Side-chain fit in a minibinder for a short-chain-fatty-acid–CoA ligase

A protein surface that mixes aromatic and aliphatic side chains with exposed backbone poses a double problem: a binder must cover the greasy parts without stranding polar groups away from water. The site considered here was of this kind, on a short-chain-fatty-acid–CoA ligase (acyl-CoA synthetase) from Gammaproteobacteria, and the binder was a helical protein of 74 residues. All structures and outcomes were computed, and none was tested in the laboratory.

Target sequence, possibly one domain of the enzyme: MKVTLTFNEQRRAAYRQQGLWGDASLADYWQQTARAMPDKIAVVDNHGATYTYSALDHAASCLANWMLAKGIESGDRIAFQLPGWCEFTVIYLACLKTGAVSVPLLPSWREAELVWVLNKCQAKMFFAPTLFKQTRPVDLILPLQNQLPQLQQIVGVDKLAPATSSLSLSQILADNTL

Starting binder: MIWIYLEAANSVAQFFDVEFSENYAAQYIKESFGDGELSQYVVKQIEKIGKNSKTIEEFRKNHRKLAEEAKRNS

Each step mutated the incumbent, meaning the best binder up to that point.

1. Y28L replaced a tyrosine in the binder's second helix that lay against target F88, P104 and L106. The modelled interaction got much stronger, and the variant became the incumbent. Leucine kept P104 and L106 but let go of F88, while binder M1 gained contacts with target A42, V43 and Y53. The smaller side chain may have let the binder settle more closely, bringing its N-terminus onto the target.

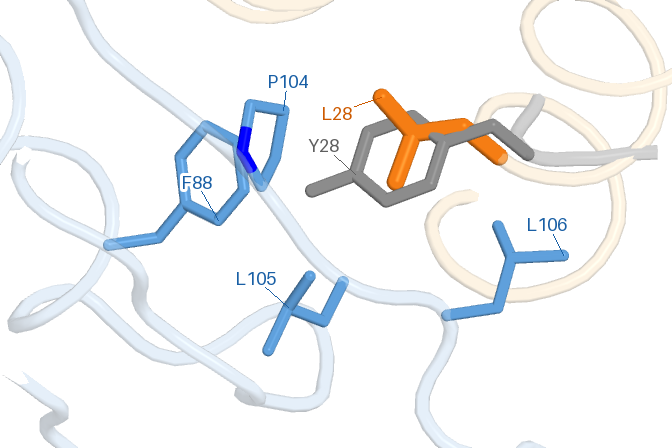
Y28L beside target F88, P104, L105 and L106, with the old side chain in gray, the new one in orange and target residues in blue. The close-ups each come from a single predicted structure, whose polar contacts are dashed; the description keeps to bonds found in a majority of the models.

2. F15N, Q27F and E68F came together. F15, in the first helix, had touched target R77 and C121; Q27, in the second, had touched target L106; E68, in the fourth, had no lasting partner. This variant was predicted to bind far worse and was dropped. It could not be placed reliably on the target, so its contacts were unknown. Loss of the F15 ring was a plausible cause, but no mutation was tested alone.

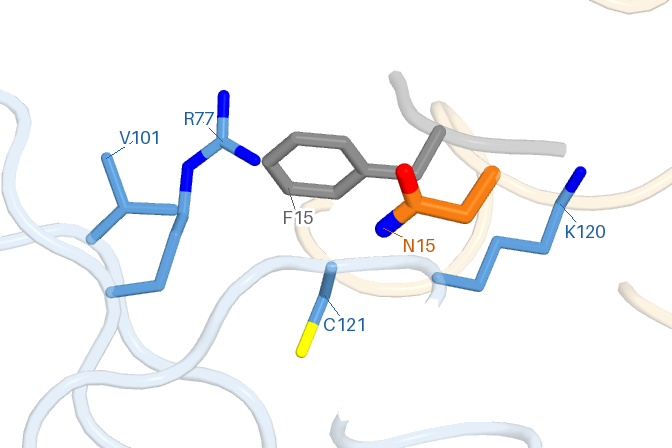
F15N with target R77, V101, K120 and C121.

3. K71L changed a fourth-helix lysine that rested on target Y29. Predicted binding stayed about level, and the incumbent stood. Leucine touched target W21 as well as Y29, and binder R64 gained a hydrogen bond to the W21 backbone, but binder W3 lost its contact with Y29. The gains and the loss perhaps cancelled.

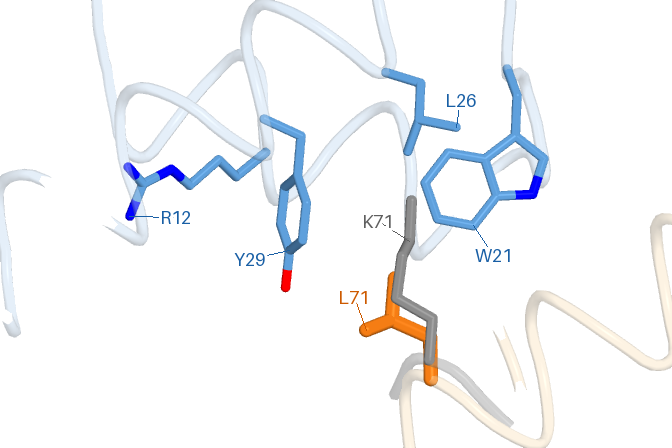
K71L with target R12, W21, L26 and Y29.

4. F16S altered the loop after the first helix, where phenylalanine met target W116, V117, K120 and C121. The mutation was predicted to diminish binding and was not kept. Serine only grazed target L5. It was probably too short and polar to cover the largely nonpolar patch that the ring had occupied.

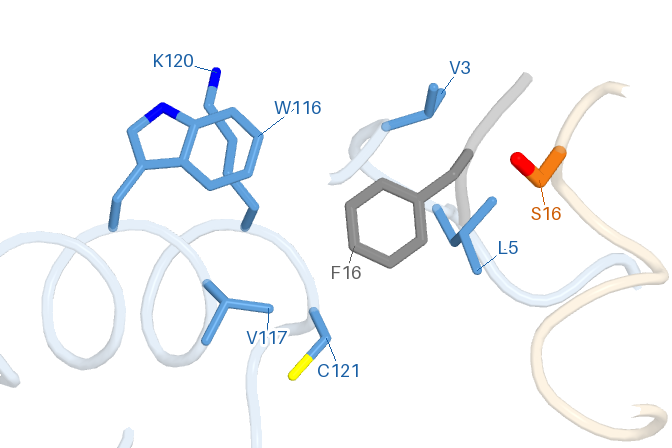
F16S with target V3, L5, W116, V117, K120 and C121.

5. I4Y exchanged a first-helix isoleucine that sat against target F88 and Y92. The modelled interaction got much weaker, so isoleucine stayed. Tyrosine reached target W30, V43, T89 and Y92, while binder M1 lost target W30, A42 and Y53. The large ring apparently intruded on the methionine's space, showing how one residue can gain contacts at a neighbour's expense.

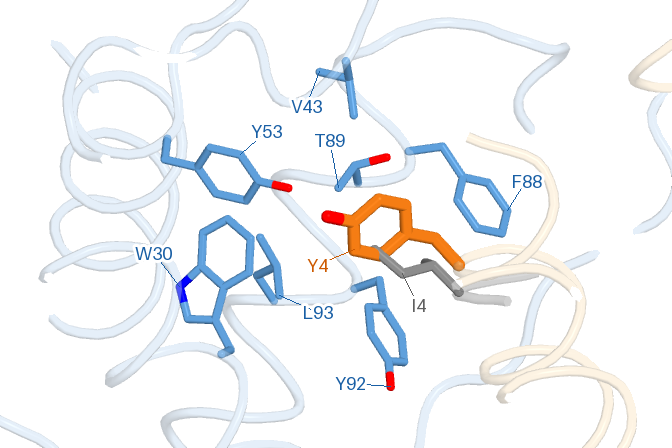
I4Y with target W30, V43, Y53, F88, T89, Y92 and L93.

6. E31I replaced a second-helix glutamate that touched target P107 and hydrogen-bonded to both the backbone and side chain of target S108. The variant was predicted to bind worse and was set aside. Isoleucine retained only the P107 contact. A hydrocarbon side chain cannot accept hydrogen bonds, which likely accounted for the cost.

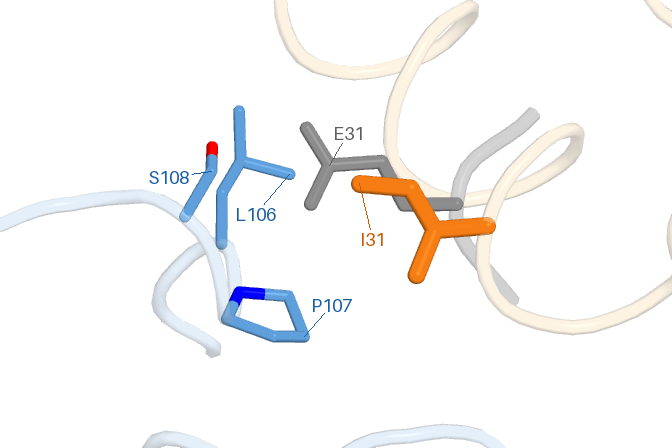
E31I with target L106, P107 and S108.

7. E7F changed a first-helix glutamate lying against target L26 and Y92. It was predicted to boost binding and joined the incumbent. Phenylalanine had the same partners, and binder W3 now reached L26 too. With no hydrogen bond to the target evident for this glutamate, a nonpolar ring probably suited the leucine and tyrosine better than a charge did.

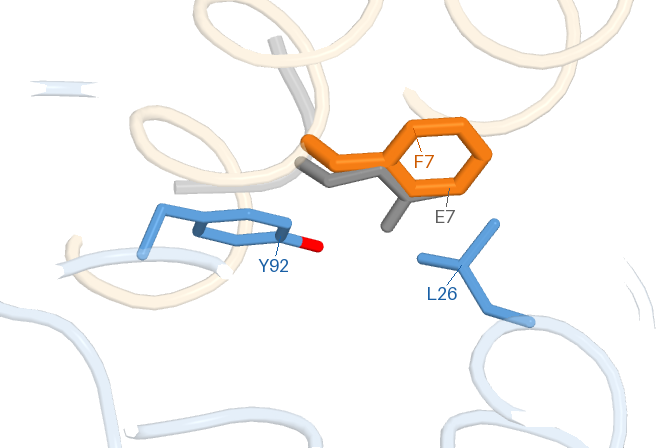
E7F with target L26 and Y92.

8. I4V shortened the isoleucine that now contacted target F88, T89 and Y92. The modelled interaction hardly changed, and the incumbent was retained. Valine reached the same residues, suggesting that a compact branched side chain was enough here.

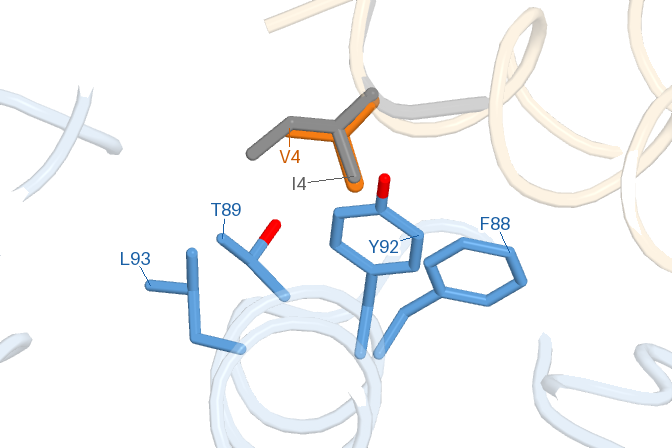
I4V with target F88, T89, Y92 and L93.

9. F7Y, Q27I and L28I were combined. F7 had touched target L26 and Y92, Q27 target L106, and L28 target P104 and L106. Together they weakened the modelled interaction, and none was kept. Positions 7 and 27 held their partners, but I28 missed P104; binder I4 also lost target F88 and T89, and binder E31 lost target P107. Altered branching in the second helix may have disturbed the fit, although the effects could not be separated.

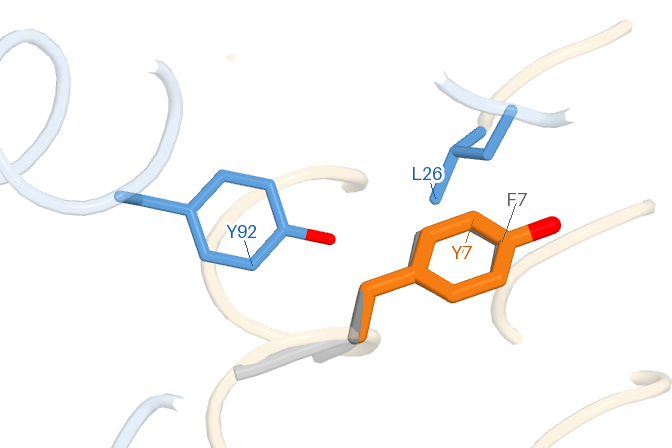
F7Y with target L26 and Y92.

10. E57N replaced a fourth-helix glutamate that made no consistent contact with the target. Predicted binding fell sharply, and the incumbent remained. Asparagine found no regular partner either, yet the binder shifted. Its W3, S11 and F15 gained target W30, P104 and V103 respectively, while its M1 lost target W30 and Y53 and its I4 lost target Y92. Contacts at position 57 did not explain this; an effect on the binder's own fold was possible.

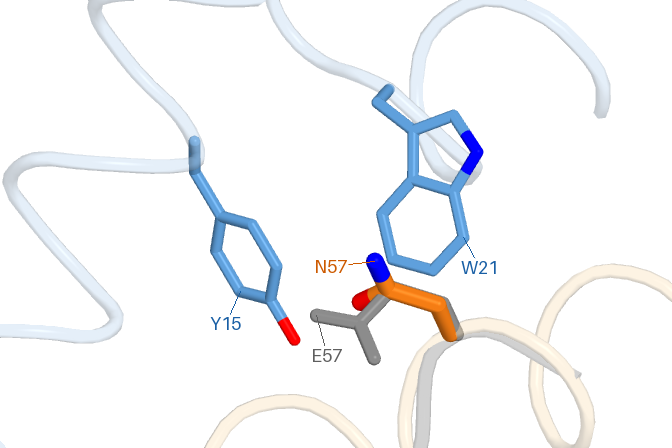
E57N with target Y15 and W21, the old binder superimposed on the new pose.

11. F20S exchanged a second-helix phenylalanine that leaned on target W109 and W116. The variant was predicted to bind worse and was discarded. Serine did not engage the target, and binder F16 lost target V117. Besides touching the tryptophans, the nonpolar bulk at position 20 may have helped to hold F16 in place.

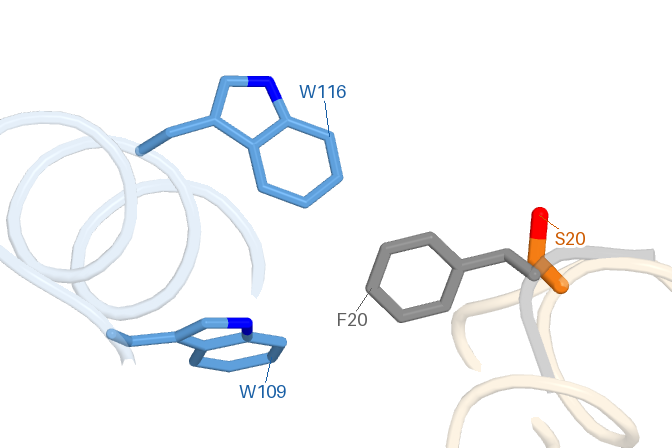
F20S with target W109 and W116.

12. Y24W enlarged a second-helix residue that contacted target P104, L106 and W109 and hydrogen-bonded to the P104 backbone. Binding was predicted to be much the same, so tyrosine stayed. Tryptophan, also a hydrogen-bond donor, preserved all of this and added target V103 and V117. However, binder S11, F15 and F16 lost target S102, C121 and V117 respectively, which may have offset the gain.

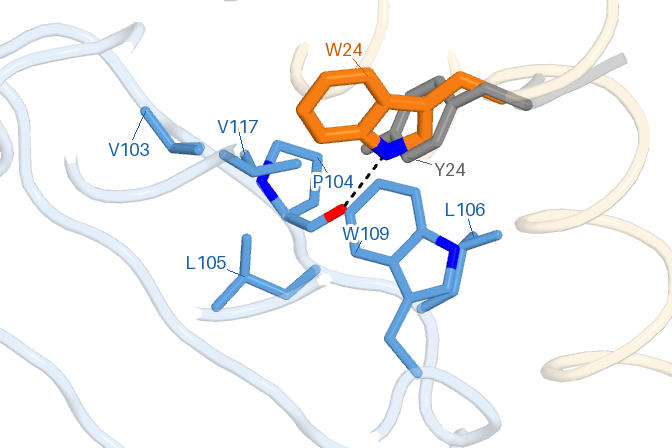
Y24W with target V103, P104, L105, L106, W109 and V117.

13. M1V changed the N-terminal methionine, which lay among target W30, A42, V43 and Y53. The modelled interaction got weaker, and methionine was retained. Valine reached only V43, and binder I4 lost target F88. This pocket seemed to need the reach of a longer, flexible side chain.

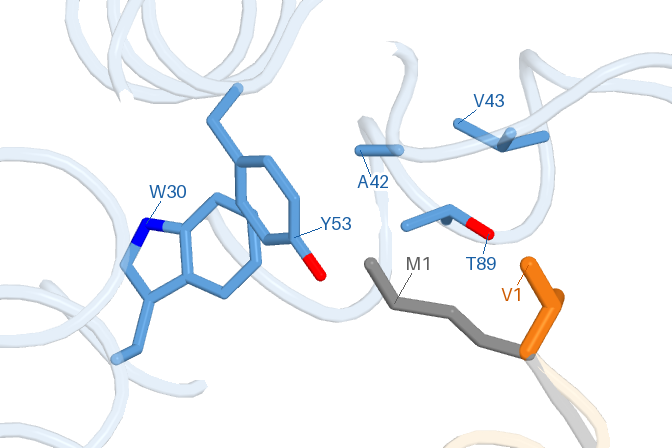
M1V with target W30, A42, V43, Y53 and T89.

14. F7P replaced the first-helix ring that covered target L26 and Y92. It was predicted to diminish binding greatly and was rejected. Proline touched only Y92. Binder W3 gained target W30, but binder I4, S11 and F16 lost target F88, S102 and V117 respectively. Proline lacks the backbone NH that helical hydrogen bonding requires, so it probably distorted the helix carrying much of the interface.

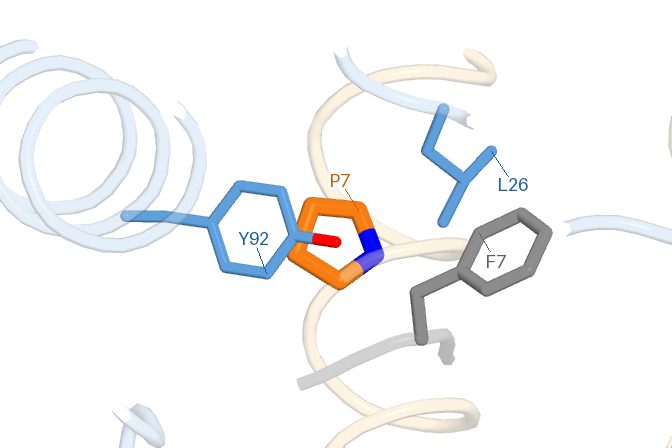
F7P with target L26 and Y92.

15. I4V, F20I and S74N came together. I4 had contacted target F88, T89 and Y92, F20 had met target W109 and W116, and the C-terminal S74 had just brushed target Y29. The variant was predicted to bind better and became the incumbent. V4 kept the same partners, I20 had no persistent target contact, N74 skimmed target Y53, and binder Y24 lost its packing against target P104 but kept the hydrogen bond. These contacts did not explain the gain. I4V alone had been about neutral, and neither other mutation was isolated. Unlike the serine variant at position 20, this one kept binder F16 against target V117, consistent with a supporting role for nonpolar bulk there.

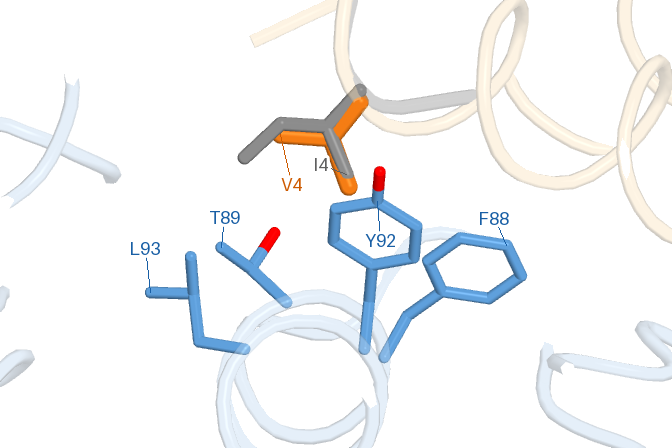
I4V with target F88, T89, Y92 and L93.

The best design overall came from step 15. It carried I4V, E7F, F20I, Y28L and S74N, and was predicted to bind far better than the starting binder.

Final binder: MIWVYLFAANSVAQFFDVEISENYAAQLIKESFGDGELSQYVVKQIEKIGKNSKTIEEFRKNHRKLAEEAKRNN

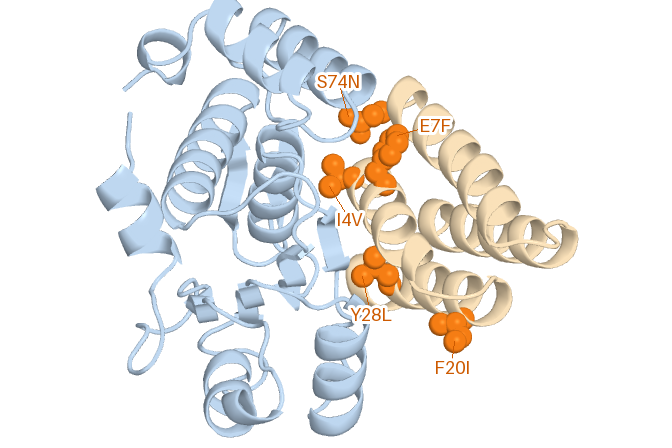
The whole final complex, with the target in pale blue, the binder in pale orange and side chains that differ from the start as orange spheres.

The predictions favored an interface carried by the binder's N-terminus and first two helices. They preferred a long, flexible side chain at position 1 for the pocket around target W30 and Y53, a compact branched one at 4, and a nonpolar ring at 7 against target L26 and Y92. Phenylalanine suited position 16, beside target W116, and probably 15, though the evidence there was indirect. Position 20 appeared to need nonpolar bulk, though not necessarily a ring, and leucine suited 28, over target P104 and L106, much better than tyrosine did.

Polar groups were favored where the target offered partners: an aromatic hydrogen-bond donor at binder position 24 for the backbone of target P104, and glutamate at 31 for target S108. The predictions argued against a large ring at 4, proline at 7, serine at 16 or 20, and a purely nonpolar side chain at 31. They also favored keeping glutamate over asparagine at 57, even though neither held on to the target directly.